The target is a CHAD domain-containing protein from Paraburkholderia.

Target sequence: MSTSSARTPLTKFAQKRVTAAQDQLKKRMHRASKASSSDYSSYHDVRKAGKKVRYLIEFFEPVLKKKQRQSLKNLKQLQKRFGALNDVVASRDLLDAHRASLPDGVDAKAALRALKKKQIRRIKAASKLL

Starting nanobody, numbered sequentially along the chain: QVQLQESGGGLVQAGGSLRLSCAASGTFVEFATMGWYRQAPGKERELVAGITSIGSTKYADSVKGRFTISRDNAKNTVYLQMNSLKPEDTAVYYCAVRGVRDDFRPSAFKYWGQGTQVTVSS

Modelled complex:
């Protein structure tokens, strides 16, 4: 006799996991909606939670409800706005970490200031979804 | 873009009940904060009740204890159960949608329904 857990339908398992990840994404978005413009970590958490939902939907796609699959459109929009922010932050971190190795004539201070301005613009753009 | 479909208005006697529905469709609606507003003739549009995607609610003082807002996230539909209706509740009721934040000022809402008439007779 197999155990009841071994007979749990893949569909029920997949839908429960997607719903739980969606609930976590909603909570992270509400936290970010109240964050200051200097709180990049809350915006990064939204991006990570959104990637998890997207991964689960793509992995379980054949057994999900049509409405769950269709939420990918919203996730792509979210990723577009919050992903652009991550790219700027990664560029700032890379430049700052290798500052001493830059060739003569490269104005690292000006580059970091420009990236900081871009980061502020990206936070404002992402916050429009909030 | 967001489309809103309101239903459930009508004529009811004082003391009666109505249930309003608003189905939202479009980009990002599953995360949106939604609300019901009303406007009586000659008056400003006012909040009746609002609800976030995680279930937090806000009510106008004039409707607390009589009205209940709820949300079916699977259908992206909000409901307003209106009990113990009074002639003073007579108004056009509007569904509205905004982003994630729990800001219920009318100016914070970008998308509005066409409205549904609620008339409470004595």
């Amino acid at each position: 006799m197999s155990t009841s857990s071994a007979r749990t339908p893949l569909t029920k398992f997949a839908q429960k996991r997607v719903t739980a990840a969606q609930d976590q994404l909603k909570k992270r978005m509400h936290r970010a909606s109240k964050a200051s413009s200097s709180d990049y970590s809350s915006y990064h958490d939204v991006r990570k939670a959104g990637k998890k939902v997207r991964y689960l939907i793509e992995f379980f796609e054949p057994v999900l409800k049509k409405k769950q699959r269709q939420s990918l459109k919203n996730l792509k929009q979210l990723q577009k706005r919050f992903g652009a922010l991550n790219d700027v932050v990664a560029s700032r971190d890379l430049l700052d970490a290798h500052r001493a190795s830059l060739p003569d004539g490269v104005d690292a201070k000006a580059a970091l200031r420009a990236l900081k301005k871009k980061q502020i613009r990206r936070i404002k753009a992402a916050s429009k979804l909030l | 873009q967001v489309q809103l479909q309101e239903s459930g208005g009508g004529l009811v006697q004082a003391g009666g009940s109505l249930r309003l529905s608003c189905a939202a469709s479009g980009t990002f609606v599953e995360f949106a904060t939604m609300g019901w507003y009303r406007q009586a003739p000659g008056k400003e549009r006012e909040l009746v009740a609002g609800i976030t995607s995680i279930g937090s609610t806000k009510y106008a003082d004039s409707v607390k204890g009589r009205f209940t807002i709820s949300r079916d996230n699977a259908k992206n539909t909000v409901y307003l159960q209106m009990n113990s209706l009074k002639p003073e509740d007579t108004a056009v009721y509007y569904c509205a949608v905004r982003g994630v934040r729990d800001d219920f000022r009318p100016s914070a809402f970008k998308y509005w329904g066409q409205g549904t008439q609620v008339t409470v007779s004595s």

Every structure and every change in binding described here is predicted, not measured.

Is there any binding penalty from F28->M/I54->Y/R101->S? Yes, a penalty is predicted, so the starting design remains the running best. In CDR1, methionine keeps the phenylalanine's contacts with target N74, L78 and L129 and also reaches Q77. In CDR2, Y54 hydrogen-bonds to target H30 but gives up the isoleucine's packing on K27. In CDR3, serine loses the arginine's hydrogen bonds to the backbone of target S33 and L130. With these changes arriving together, none can be singled out for blame.

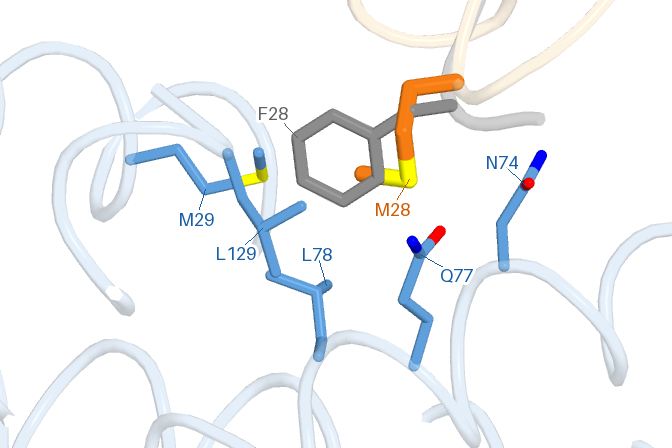
F28->M beside target N74, Q77, L78 and L129, with the old side chain gray, the new one orange and the target's residues blue. Each close-up shows one of several predicted models, with close polar atoms joined by dashes; a bond that most other predictions lack is treated as absent in the text.

Would F28->Y/I54->V/G99->F help or hurt the interaction with the target? Hurt, and badly, according to the prediction. The mutant has no reliable placement on the target, so we can reason only from the old contacts. Tyrosine brings a hydroxyl toward target L78 and L129, valine shortens the side chain lying on K26, K27 and H30, and phenylalanine puts a large ring where CDR3's glycine just grazed L129 and L130. Any of these could disturb the fit.

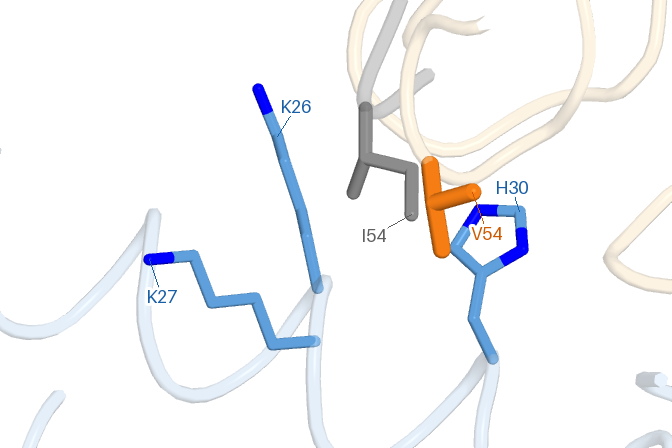
I54->V laid onto the earlier design's pose, near target K26, K27 and H30.

Can you tell me whether binding gets worse or better with F28->M/R98->K/R101->S? Better, the prediction says, and this mutant becomes the running best. M28 keeps the backbone hydrogen bond to target N74 and packs against N74 and L129, though no longer L78. In CDR3, K98 makes no lasting contact where arginine had brushed target L130, and S101 only skims S33 and L130. The contacts don't explain the gain. The first mutant shared two of these substitutions, so keeping I54, introducing K98, or both presumably makes the difference.

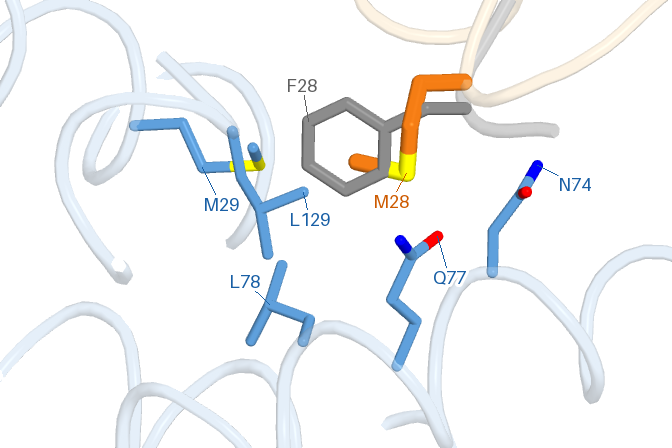
F28->M with target M29, N74, Q77, L78 and L129.

How does M28->V compare with the running best? It is predicted to fall far short, and no dependable pose emerges. The binder's methionine lay against target N74 and L129, as phenylalanine had before it. Valine is also hydrophobic, but it is short and branches next to the backbone. It plausibly lacks the reach for L129, or strains the loop where the backbone bonds to N74.

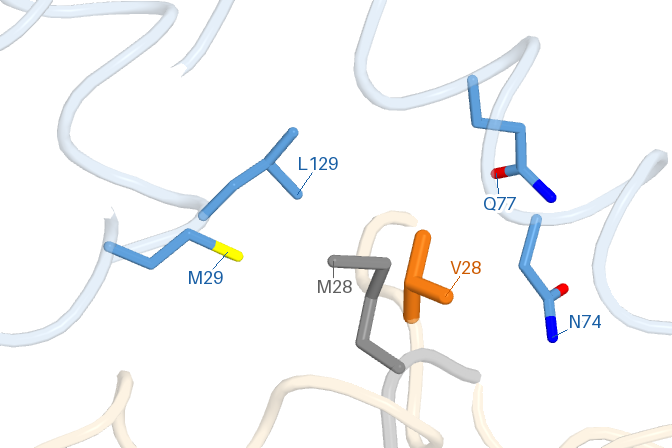
M28->V with target M29, N74, Q77 and L129.

Does S53->T/I54->P/S101->G improve complementarity at the interface? No, predicted binding worsens sharply, and the mutant cannot be placed with confidence. The binder's two serines were making only glancing contact, but I54 rested on target K26, K27 and H30. Proline would shrink that hydrophobic surface and constrain CDR2, while glycine could loosen CDR3. These are plausible costs, though this mutant cannot separate them.

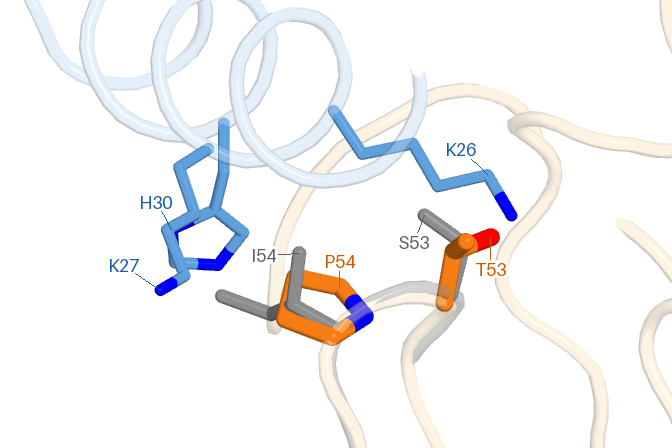
I54->P and S53->T laid onto the earlier design's pose, near target K26, K27 and H30.

Would you call F31->Q/S53->D/I54->V a gain or a loss for binding? A large predicted loss, with no trustworthy pose. In CDR1, F31 covered target L25, K26 and M29, a patch of nonpolar side chains and lysine stem that polar glutamine should suit poorly. Valine also trims the binder's contact surface at 54. Aspartate at 53 might look attractive near target K26, but whatever it offers does not rescue the combination.

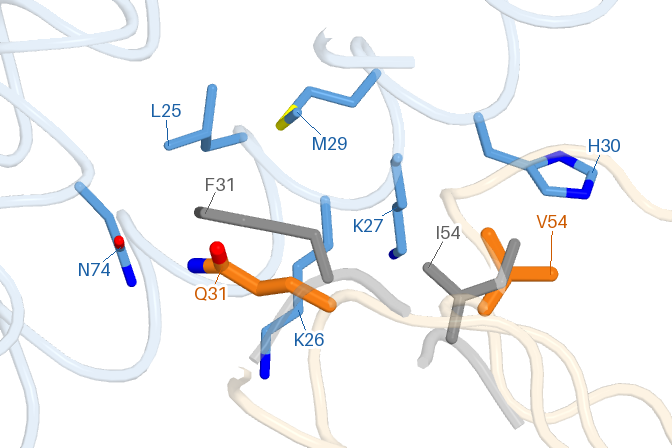
F31->Q and I54->V laid onto the earlier design's pose, near target L25, K26, K27, M29 and H30.

Does G99->T carry any binding penalty? None; it is predicted to be a bonus, and T99 joins M28, K98 and S101 in the running best. Glycine hardly touched target L130, whereas threonine packs against it and hydrogen-bonds to its backbone. A small side chain bearing both a methyl and a hydroxyl seems well suited to that double job. The binder's S101 also gains a backbone-to-backbone bond with L130, and its E30 and S53 settle against target S71 and K26 respectively, although V100 loses its packing on S33.

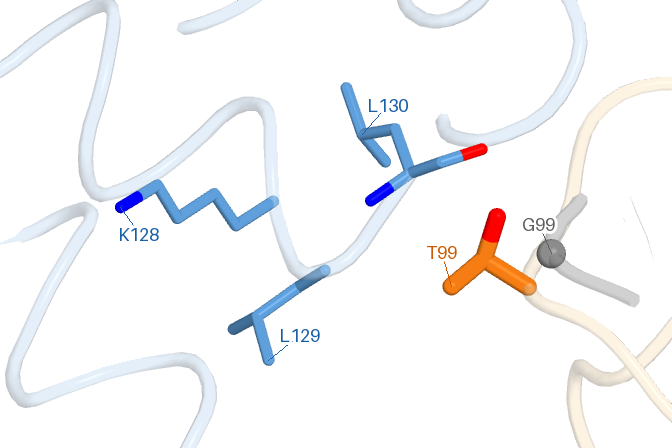
G99->T with target K128, L129 and L130.

Would V100->F help the interaction or hurt it? It is expected to hurt a great deal, and no convincing pose is found. This CDR3 valine sat among target M29, H30 and L130 while its backbone paired with that of L130. Phenylalanine offers more hydrophobic surface, but that is useful only if there is room. The likely reading is that the ring crowds a snug site and disrupts the backbone pairing.

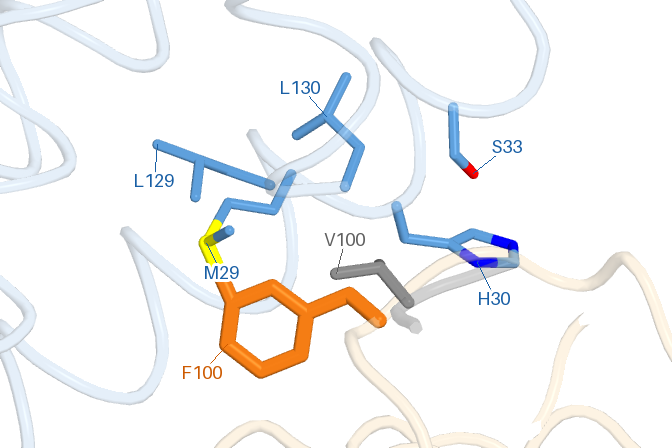
V100->F with target M29, H30, S33, L129 and L130.

Does binding get worse or better with F31->L? Much worse, by prediction, and the binder's position on the target becomes uncertain. Leucine preserves the nonpolar character of the side chain that lay on target L25, K26 and M29, so hydrophobicity alone appears insufficient. The patch probably needs the reach and flat face of the phenyl ring.

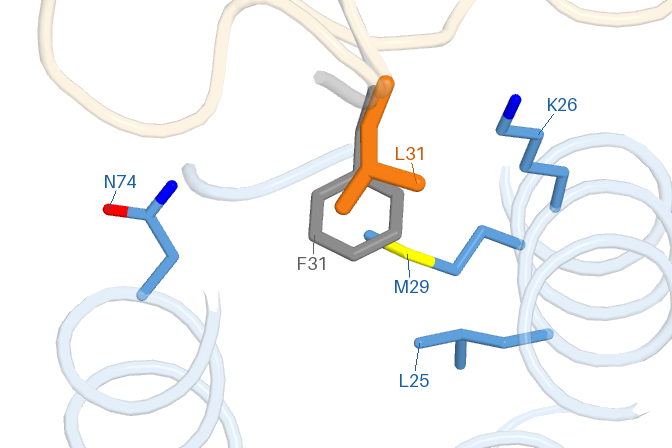
F31->L with target L25, K26, M29 and N74.

How does T27->N/F31->Y/S101->I measure up against the running best? It is predicted to underperform by a wide margin, without a credible pose. The binder's T27 only brushed target Q70, N74 and Q77, and its S101 bonded to L130 through the backbone. Isoleucine adds bulk at that bond, and tyrosine adds a hydroxyl to the ring on target L25, K26 and M29. This mutant alone cannot tell us which change matters.

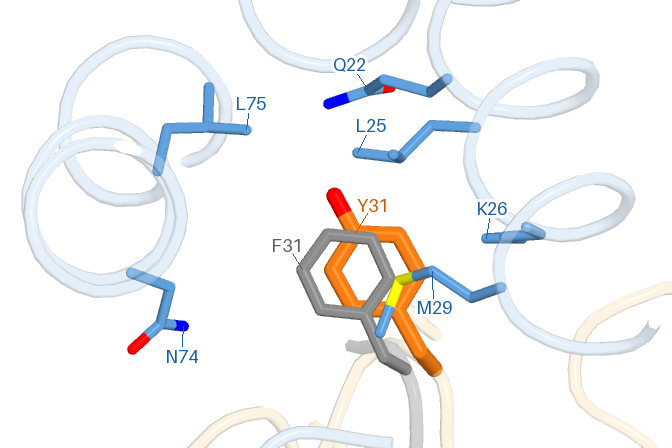
F31->Y with target Q22, L25, K26, M29, N74 and L75.

Does F31->Y by itself improve the fit to the target? No, computed binding worsens greatly. The ring still packs on target L25, K26 and M29, but the binder shifts, so that its E30 loses both hydrogen bond and packing with target S71 and its S53 leaves K26. Accommodating the hydroxyl apparently displaces the surrounding interface. This substitution could therefore have been enough to account for the previous mutant's loss.

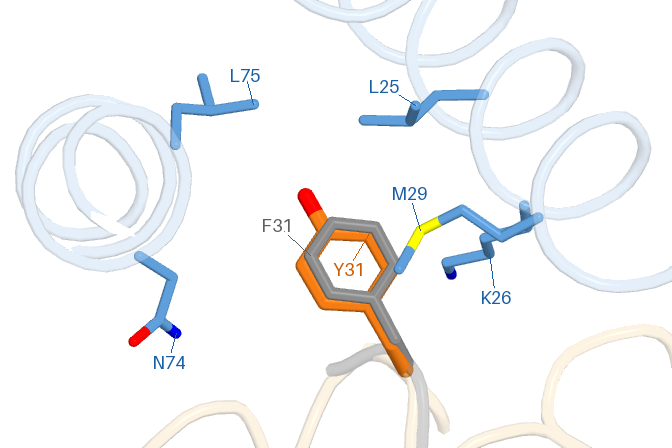
F31->Y with target L25, K26, M29, N74 and L75.

Is D102->G a gain or a loss, in your view? The prediction is a heavy loss. This CDR3 aspartate formed a salt bridge with target K34 and packed against H30, and glycine keeps no steady hold on the target. The binder's T52 picks up contact with H30, while its S53 loses K26. The missing charge pair is the most natural explanation, though added loop flexibility may contribute.

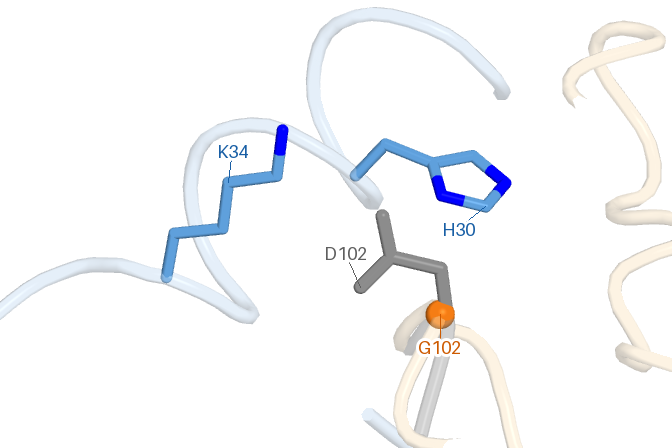
D102->G with target H30 and K34.

Any binding penalty from T27->L/V100->N/D102->Y? Yes, a severe one is predicted, and the pose is left unresolved. Leucine replaces a binder threonine at the fringe of the interface. Asparagine brings a polar amide to where valine met target M29, H30 and L130, and tyrosine cannot reproduce the salt bridge to K34. The two CDR3 changes are the likelier causes, since both positions have already proved sensitive, but neither is isolated here.

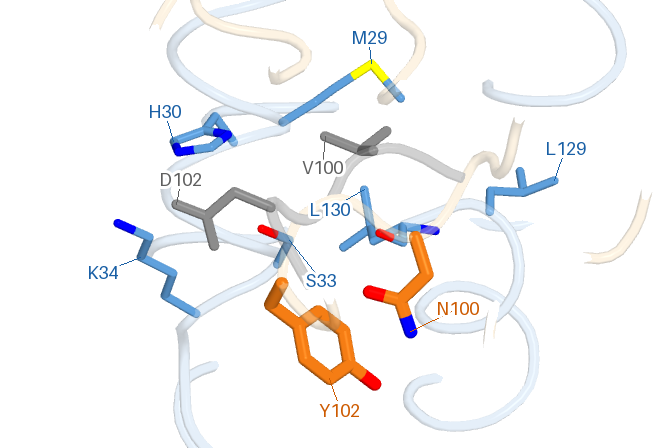
D102->Y and V100->N laid onto the earlier design's pose, near target M29, H30, S33, K34 and L130.

Would M28->F/F31->Y/S101->E help or hurt? Hurt considerably, the modelling suggests, with no reliable placement. Position 28, which packed on target N74 and L129, returns to its starting residue, and glutamate adds a charge where the binder's backbone meets target L130. Since tyrosine at 31 was very costly alone, we learn little about the other two substitutions.

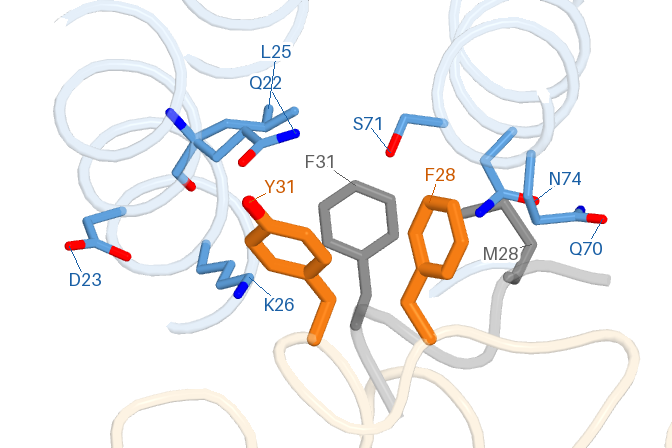
F31->Y and M28->F laid onto the earlier design's pose, near target Q22, L25, K26, S71 and N74.

Can you tell me which way binding moves with I54->L? Toward worse, as modelled, though less drastically than with the last several mutants. Leucine packs on the same target residues as isoleucine, K26, K27 and H30. The binder even gains packing from T52 and a hydrogen bond from S53, both to H30. The contacts don't account for the loss; perhaps isoleucine's branching better fits this surface or better supports CDR2.

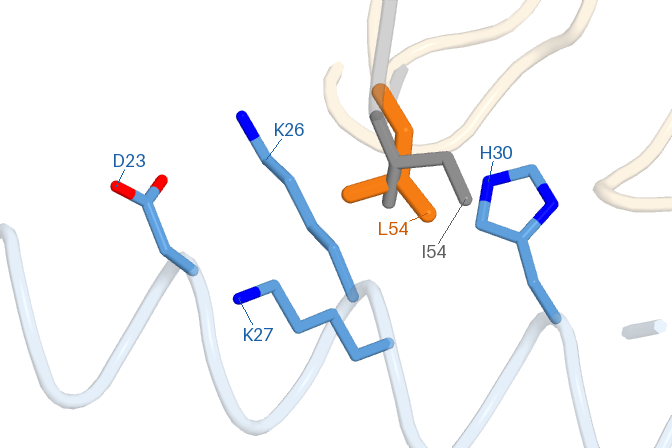
I54->L with target D23, K26, K27 and H30.

How does E30->N fare against the running best? It is predicted to do far worse. This CDR1 glutamate hydrogen-bonded to target S71 and N74 and packed against S71, while the shorter, neutral asparagine keeps only the bond to N74. The binder's T52, S53 and V100 make new contacts with target H30, but these do not compensate, and S53 slips off K26. Glutamate's length probably lets it span both partners, and its charge may suit this lysine-rich target.

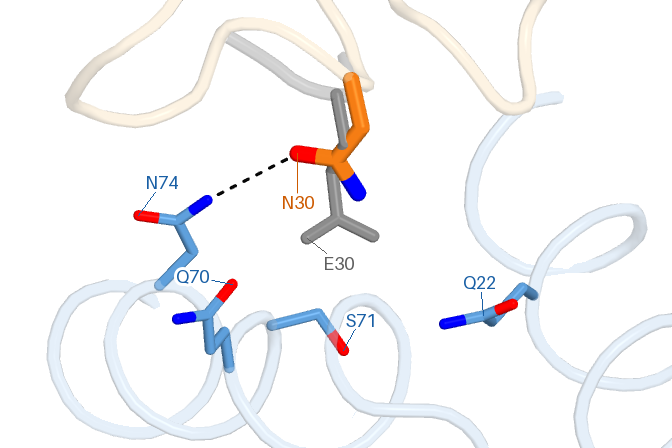
E30->N with target Q22, Q70, S71 and N74.

The best design overall carries F28->M/R98->K/G99->T/R101->S. It is predicted to bind far better than the starting nanobody, with a confidently modelled interface.

Final sequence: QVQLQESGGGLVQAGGSLRLSCAASGTMVEFATMGWYRQAPGKERELVAGITSIGSTKYADSVKGRFTISRDNAKNTVYLQMNSLKPEDTAVYYCAVKTVSDDFRPSAFKYWGQGTQVTVSS

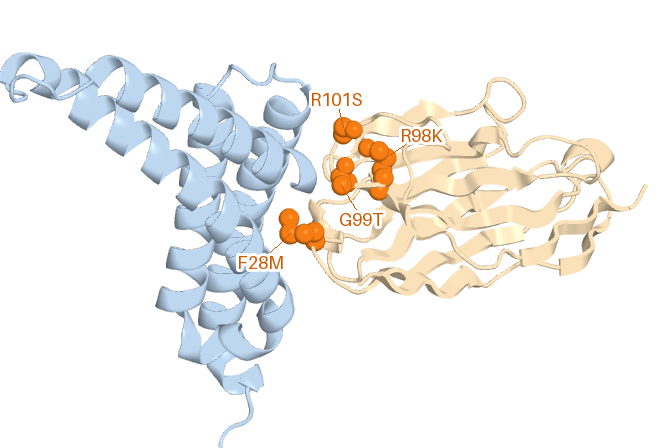
The final complex, with the target pale blue, the binder pale orange and the side chains that differ from the start as orange spheres.

What, then, does this target want from a binder? The predictions favor closely fitted hydrophobic side chains along its helices: phenylalanine at binder position 31 on target L25, K26 and M29, isoleucine at 54 on K26, K27 and H30, and valine at 100 among M29, H30 and L130. At 28 they favor a side chain long enough to reach target L129, such as methionine.

Around these they favor specific polar contacts. The binder's E30 spans target S71 and N74, its D102 pairs with K34, and its T99 both packs on and hydrogen-bonds to L130, whose backbone also pairs with those of binder residues 100 and 101. K98 and S101 belong to the best design, but their individual value was never isolated.

The predictions argue against valine at 28, a large ring at 100, a shorter neutral residue at 30 and removal of the acid at 102. They also disfavor seemingly mild swaps, namely leucine or tyrosine at 31 and leucine at 54, where exact shape appears to matter as well as chemical class.